Substitutions in a minibinder against a DUF771 protein

The target was a DUF771 domain-containing protein from Schleiferilactobacillus harbinensis.

Target sequence: MPELVKRYHQNPTWFADNVFQVPRFMKVLRGQCVMYPREGVKGYTCEPEAFGEFMKKWFPEIAQNAIKGGKF

Starting binder sequence: SERERRALLERYKRRLRAAAEIGDRILSSPEDKKRVKEMRNTMLNLMDEIFEKVEDKKKLERLLMMALNATINYIKMLKAEEDAS

Predicted starting complex, target first:
């Protein structure tokens, strides 16, 4: 998580709310390039290259949704 | 006033376009340049939507700034990945 905060300038809650826990993204992330929290593991662990490609592709939509969901 | 709200919108749009121009110049790959153009268009459209829906000037500026910062951060992300390769 600290690496994600530095690379993308967003806190861990932002990632959970806007990326990792969004159902359509979970389908392509979980078990592929992101290890989700489970028994004995509290955080998310990302494979850097695959997650980087995902973020390049999806960040414009993710950012738009985060800003729109942030209380118009 | 509505004049002040309009001036805010135009100021942030100018900053967004300027950031996108810088991104287009510093990124090498045609794919990344295209990504910057798409991000620019997405955020400009979002700024118009925010302006139409948000009357409060303080809230308007905060949301416009979020759109600008998202664009700058996206460009930084793309550049960091380019530099690492």
């Amino acid at each position: 998580m600290p690496e994600l905060v530095k690379r993308y300038h967003q806190n861990p809650t932002w990632f959970a709310d806007n990326v990792f826990q969004v159902p359509r993204f979970m389908k392509v992330l979980r078990g592929q390039c992101v290890m989700y929290p489970r028994e004995g593991v509290k955080g998310y662990t990302c494979e850097p290259e695959a997650f980087g490609e995902f973020m390049k592709k999806w960040f414009p939509e993710i950012a738009q949704n985060a800003i729109k969901g942030g209380k118009f | 006033s509505e004049r002040e709200r309009r001036a805010l919108l135009e100021r942030y749009k100018r900053r967004l376009r300027a950031a996108a121009e810088i991104g287009d110049r510093i990124l090498s790959s045609p794919e990344d340049k295209k990504r910057v153009k798409e991000m620019r268009n997405t955020m400009l459209n979002l700024m118009d939507e925010i302006f139409e829906k948000v009357e409060d000037k303080k809230k308007l500026e905060r949301l416009l700034m979020m759109a600008l910062n998202a664009t700058i951060n996206y460009i930084k992300m793309l550049k960091a990945e380019e530099d690492a390769s």

All structures and effects reported here came from computational prediction, not measurement.

The Ala70Tyr, Asn73Gln and Glu81Asp variant was predicted to bind better and became the baseline. Where the binder's alanine had hardly reached the target, tyrosine hydrogen-bonded to target Trp14 and lay against Phe59, Ala63, Ala66 and Ile67, a nonpolar patch suited to a ring. Binder Gln73 traded target His9 for hydrogen bonds to Gln10 and the Tyr8 backbone, while binder Asp81 kept the salt bridge to target Arg7 and added another to Lys56. No substitution could be credited alone.

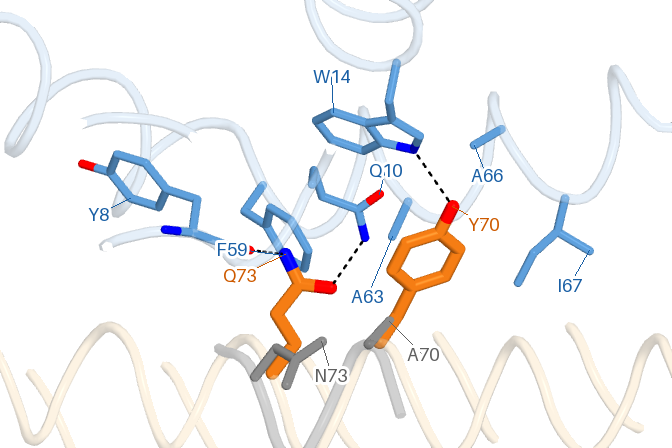
Ala70Tyr and Asn73Gln near target Gln10, Trp14 and Phe59, with old side chains gray, new ones orange and target residues blue. Each close-up shows one of several predicted models, with close polar atoms joined by dashes; some don't hold up in repeat predictions, and the text doesn't count them.

Met39Ala, Lys53Tyr, Gln73His and Tyr74Met seemed to hurt predicted binding badly. Binder His73 lacked glutamine's hydrogen bonds, and Met74 had no hydroxyl to offer the target's Lys56 backbone. The binder's short Ala39 also fell out of reach of target Phe59.

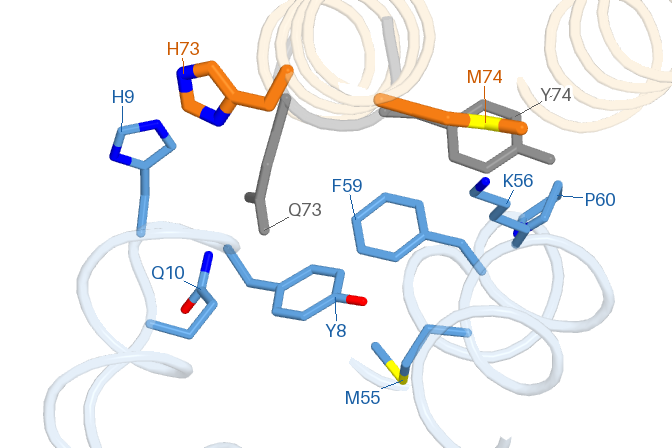
Tyr74Met and Gln73His beside target Tyr8, Gln10 and Lys56.

Arg40Ala, Thr42Ile, Lys53Glu and Met66Gln gave a better predicted binder, which became the baseline. Binder Ile42 rested against target Gln64, which threonine had only grazed, so its extra bulk may have helped. Position 40 made no steady contact before or after, and positions 53 and 66 still met target Phe72 and Ile67, respectively.

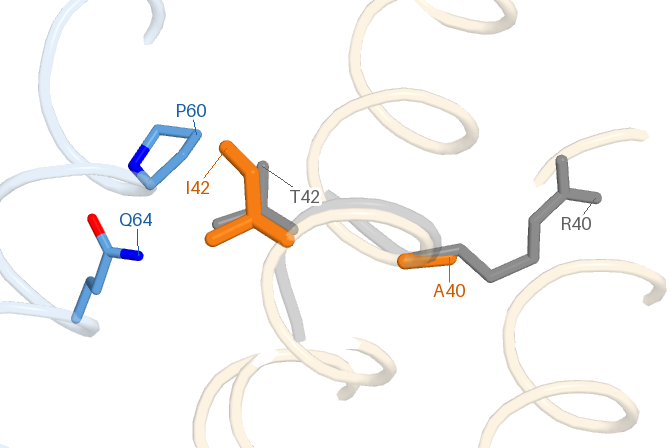
Thr42Ile and Arg40Ala, with target Pro60 and Gln64.

The Leu46Pro, Lys59Gly, Tyr70Arg and Met77Glu variant was dropped, with far worse predicted binding. It could not be placed reliably on the target. Proline may have disrupted the binder's second helix, and the new charges probably suited the nonpolar surface around target Phe59 poorly.

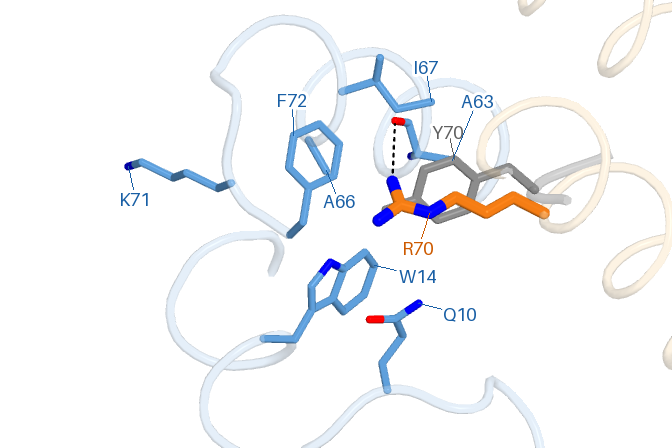
Tyr70Arg, with target Trp14, Ala63 and Ile67.

Leu46Gln, Glu49Met, Lys59Tyr and Gln66Arg appeared to weaken modelled binding. The binder's polar Gln46 kept target Gln64 but lost leucine's contacts with Ile67, Lys68 and Phe72. Uncharged methionine at position 49 gave up the salt bridge to target Lys68.

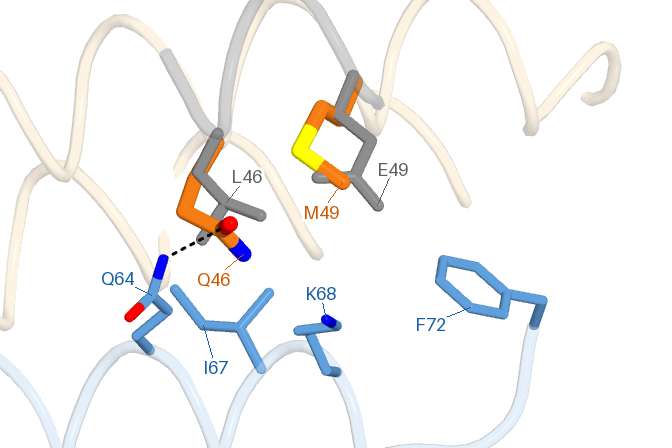
Leu46Gln and Glu49Met near target Gln64, Lys68 and Phe72.

Arg35Glu, Ile42Thr and Tyr74Met made a far worse predicted binder. Reversing the charge beside target Lys56 might have brought attraction, but binder Glu35 scarcely reached it. Binder Thr42 still met target Gln64, whereas methionine at position 74 again lost the hydrogen bond to the target's Lys56 backbone, a likely cost.

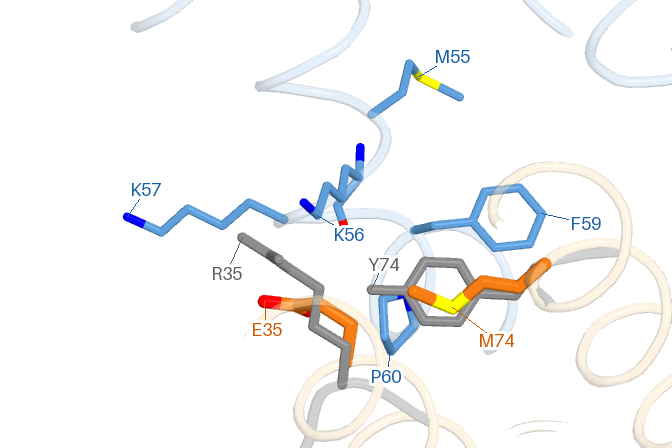
Tyr74Met and Arg35Glu beside target Lys56, Phe59 and Pro60.

The Asp32Leu, Arg35Glu, Ile42Val and Leu78Gln variant was expected to bind worse and was set aside. The smaller valine only brushed target Gln64, and positions 32 and 35 made no lasting contact. Unchanged binder residues suffered too: Tyr74 lost target Lys56, and Asp81 lost its salt bridge to target Arg7.

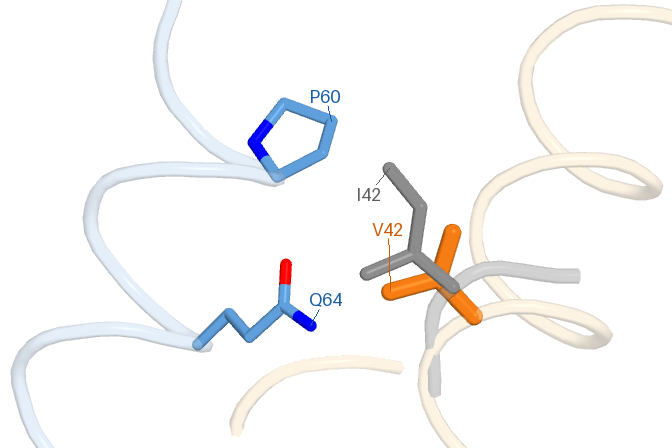
Ile42Val near target Pro60 and Gln64.

Met39Ile, Glu53Asp, Gln66Ala and Leu78Ser seemed to reduce computed binding sharply. Each shortened a side chain's reach. Binder Ala66 still touched target Ile67, but positions 39, 53 and 78 lost target Phe59, Phe72 and Lys56, respectively, suggesting thinner packing across the interface.

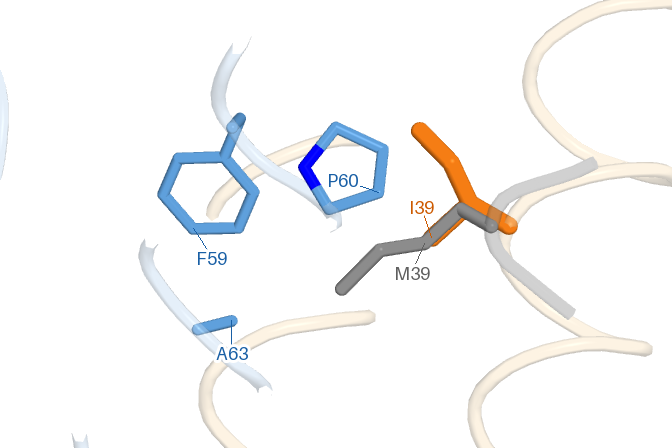
Met39Ile beside target Phe59, Pro60 and Ala63.

Ile42Thr, Lys59Leu, Tyr70Lys and Leu78Gly produced a much poorer predicted binder. No trustworthy arrangement of the complex emerged. Lysine was plausibly a poor substitute for the ring against target Trp14 and Phe59, and glycine may have loosened the binder's third helix.

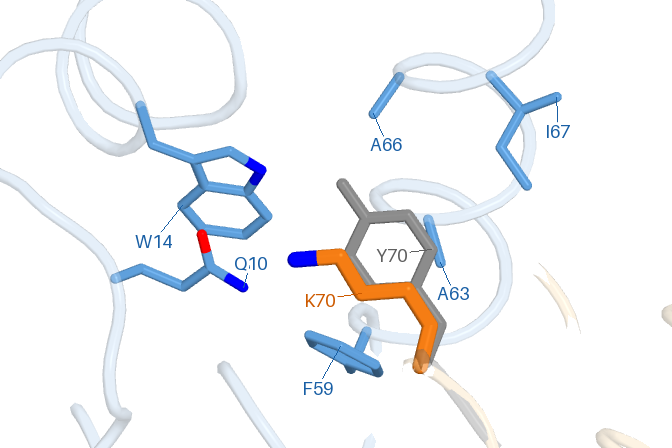
Tyr70Lys overlaid on the baseline pose, near target Trp14 and Phe59.

The Leu46Ile, Ile50Tyr and Lys59Leu variant was discarded, with far weaker modelled binding. Binder Tyr50 gained hydrogen bonds to the backbone of target Ile67 and Lys68, but binder positions 46, 49, 50, 53, 54 and 59 all lost target Phe72. The new bonds apparently could not repay the lost packing around that ring.

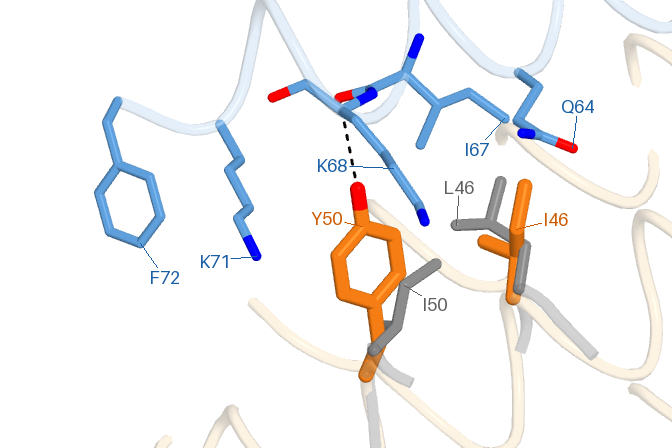
Leu46Ile and Ile50Tyr, with target Ile67, Lys68 and Phe72.

Arg35His, Leu63Phe, Gln66Asn and Asp81Glu appeared to hurt predicted binding. Binder Phe63 touched more of the target, and salt bridges formed to target Lys56. However, the longer glutamate at position 81 approached the like-charged target Glu53, and the binder lost some packing and hydrogen bonding with target Phe72, which may have outweighed those gains.

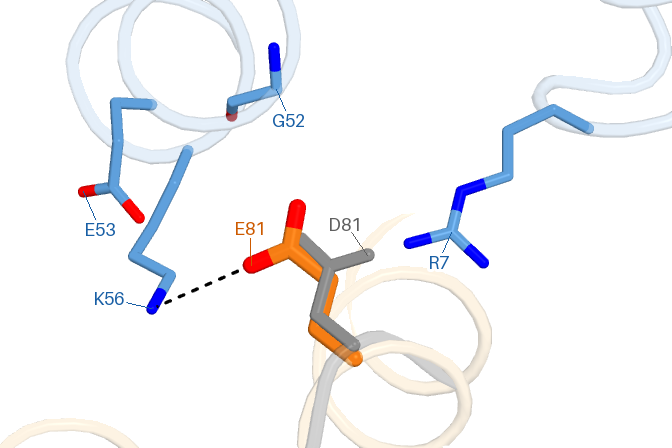
Asp81Glu among target Arg7, Glu53 and Lys56.

Arg35Tyr, Leu46Ala and Leu78Ile yielded a worse predicted binder. Positions 35 and 78 still leaned on target Lys56. The likelier cost was alanine, whose methyl group kept none of leucine's contacts with target Gln64, Ile67, Lys68 and Phe72.

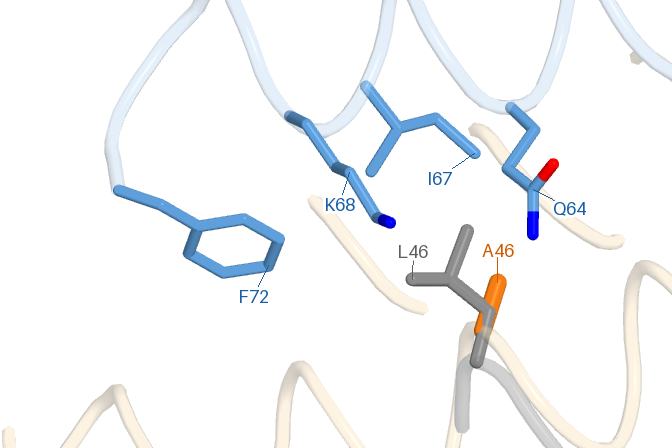
Leu46Ala, with target Gln64, Ile67, Lys68 and Phe72.

The Leu46Met, Lys59Arg, Tyr70Trp and Leu78Ile variant was predicted to bind worse and was not kept. Binder Met46 preserved leucine's contacts, and Trp70 covered much of tyrosine's patch but lost the hydrogen bond to target Trp14. Binder Arg59 lost the bond to the target's Phe72 backbone. Similar side chains apparently could not reproduce the hydrogen-bond geometry.

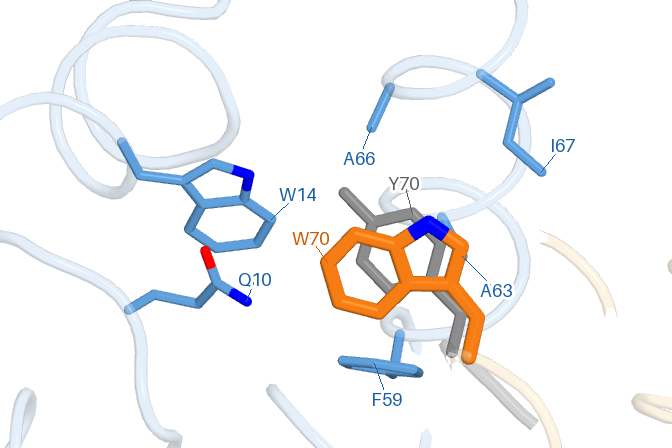
Tyr70Trp beside target Gln10, Trp14 and Phe59.

Arg35Gln, Glu49Met and Asp81Glu seemed to damage computed binding severely. Methionine could not replace glutamate's charge pairing with target Lys68, but the complex was too uncertain for contacts to explain so large a loss.

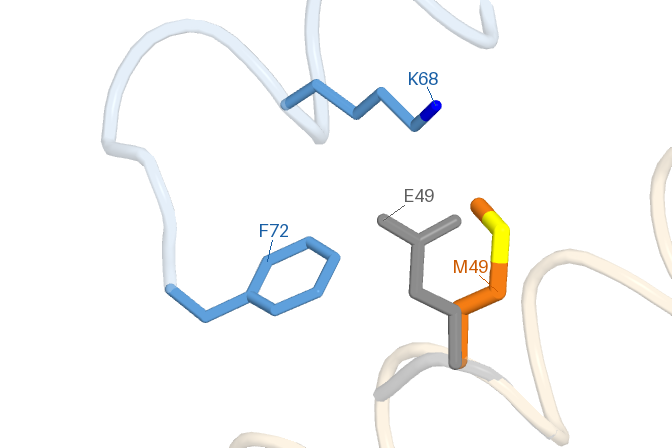
Glu49Met overlaid on the baseline pose, near target Lys68 and Phe72.

Ile50Tyr, Tyr70Leu, Gln73Ser and Leu78Glu gave a far weaker predicted binder. Its placement was unreliable, although removing the side chains that had hydrogen-bonded to target Trp14 and Gln10 could have contributed.

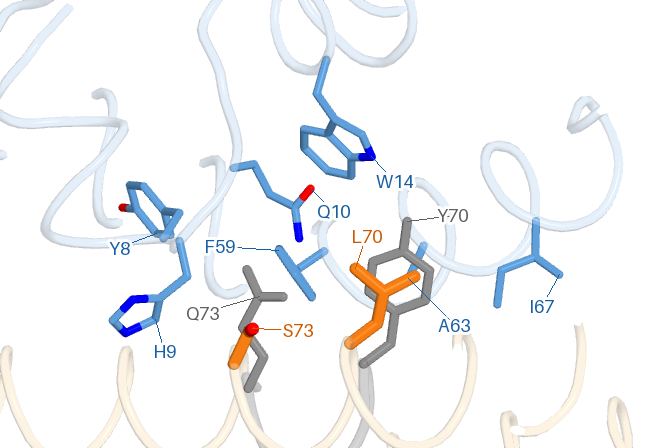
Tyr70Leu and Gln73Ser, with target Gln10, Trp14 and Phe59.

The Glu49Ile, Tyr74Ile and Asp81Lys variant was rejected, with much worse expected binding. It found no dependable position on the target. The acidic partners of target Lys68 and Arg7 were gone, as was the hydroxyl bonded to target Lys56, and the new lysine may have repelled Arg7.

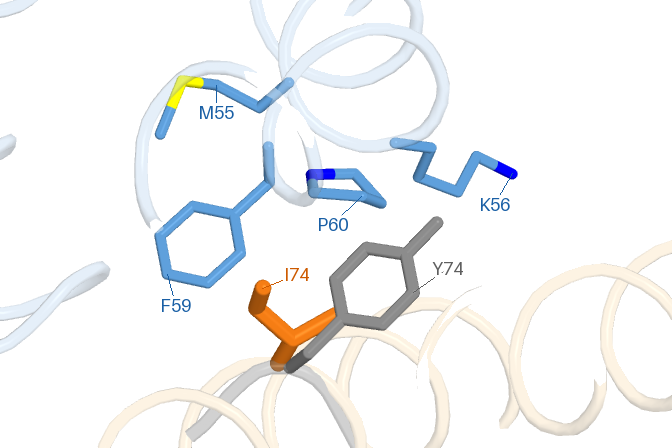
Tyr74Ile overlaid on the baseline pose, near target Lys56, Phe59 and Pro60.

Arg35Met, Glu53Phe and Leu63Met appeared to weaken modelled binding greatly. Position 35 still met target Lys56, and positions 53 and 63 still met target Phe72. Binder Met43 lost target Ala63 and binder Leu46 lost target Phe72, but these modest shifts did not explain the size of the drop.

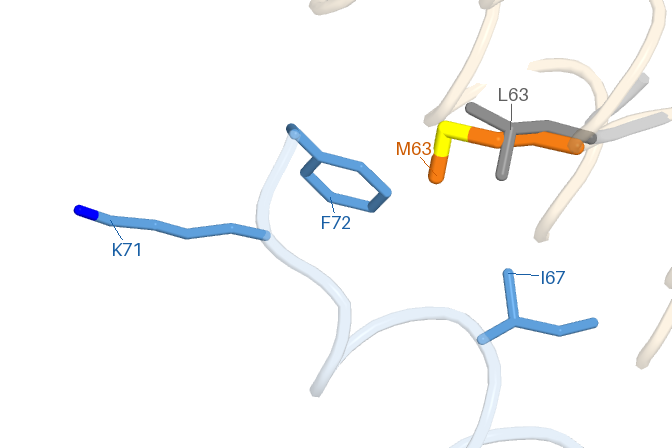
Leu63Met near target Ile67, Lys71 and Phe72.

Met39Arg, Ile50Val and Tyr74Lys made a far worse predicted binder, with no well-defined complex. Positive charges replaced side chains that had covered target Phe59 and Pro60, probably a poor match for a nonpolar surface near target Lys56.

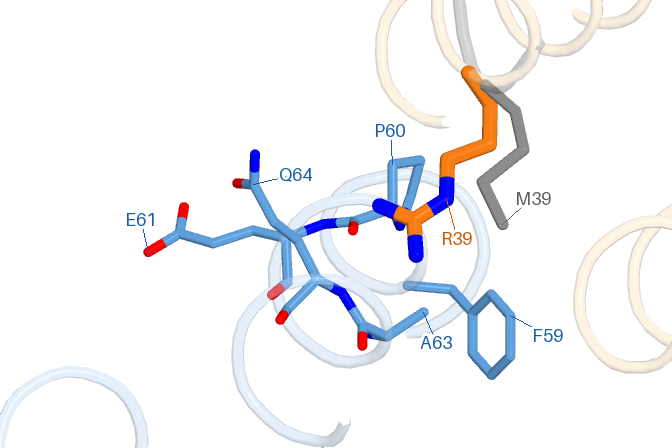
Met39Arg overlaid on the baseline pose, near target Phe59 and Pro60.

The Arg35His, Gln66Asn, Ala67Leu and Tyr74Asp variant was dropped, with far poorer computed binding. Its contacts could not be read with confidence, but a short, charged aspartate seemed unlikely to replace tyrosine's ring against target Phe59 and Pro60.

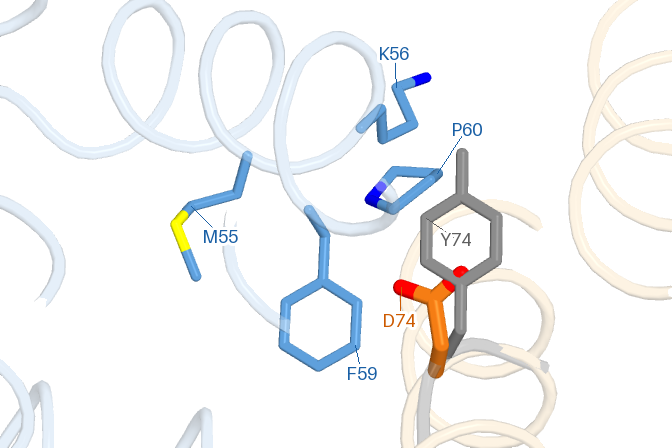
Tyr74Asp overlaid on the baseline pose, near target Lys56, Phe59 and Pro60.

The best design was therefore the third variant, carrying Arg40Ala, Thr42Ile, Lys53Glu, Met66Gln, Ala70Tyr, Asn73Gln and Glu81Asp. It was predicted to bind far better than the starting design, through a confidently modelled interface.

Final binder sequence: SERERRALLERYKRRLRAAAEIGDRILSSPEDKKRVKEMANIMLNLMDEIFEEVEDKKKLERLLMQALNYTIQYIKMLKADEDAS

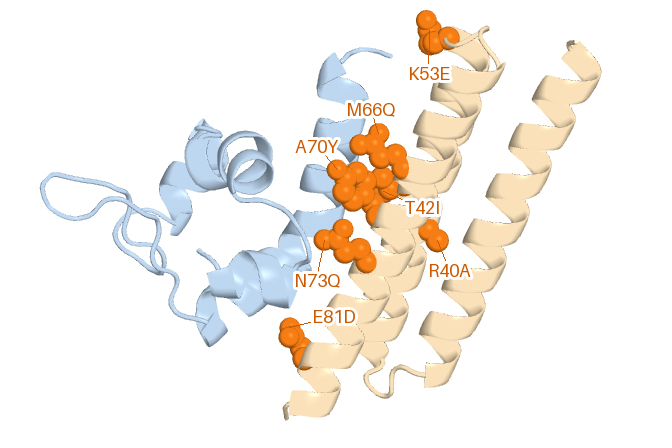
The final complex, with the target pale blue, the binder pale orange and side chains that differ from the start as orange spheres.

On the binder's third helix, the predictions favored tyrosines at positions 70 and 74, which combined packing around target Phe59 with hydrogen bonds to target Trp14 and the Lys56 backbone. On the second helix, they favored nonpolar side chains with enough reach at positions 39, 42 and 46. Binder Leu46, Ile50, Val54, Lys59 and Leu63 helped enclose target Phe72. The preferred polar partners were binder Glu49 for target Lys68, binder Gln73 for target Gln10, and binder Asp81 for target Arg7.

Because substitutions always came in groups, these preferences remained inferences. The predictions argued against replacing either tyrosine, putting charges on the nonpolar patch, shortening binder Met39 or Leu46, removing the acids at positions 49 and 81, placing proline or glycine in the helices, or gaining new contacts at the expense of those around target Phe72.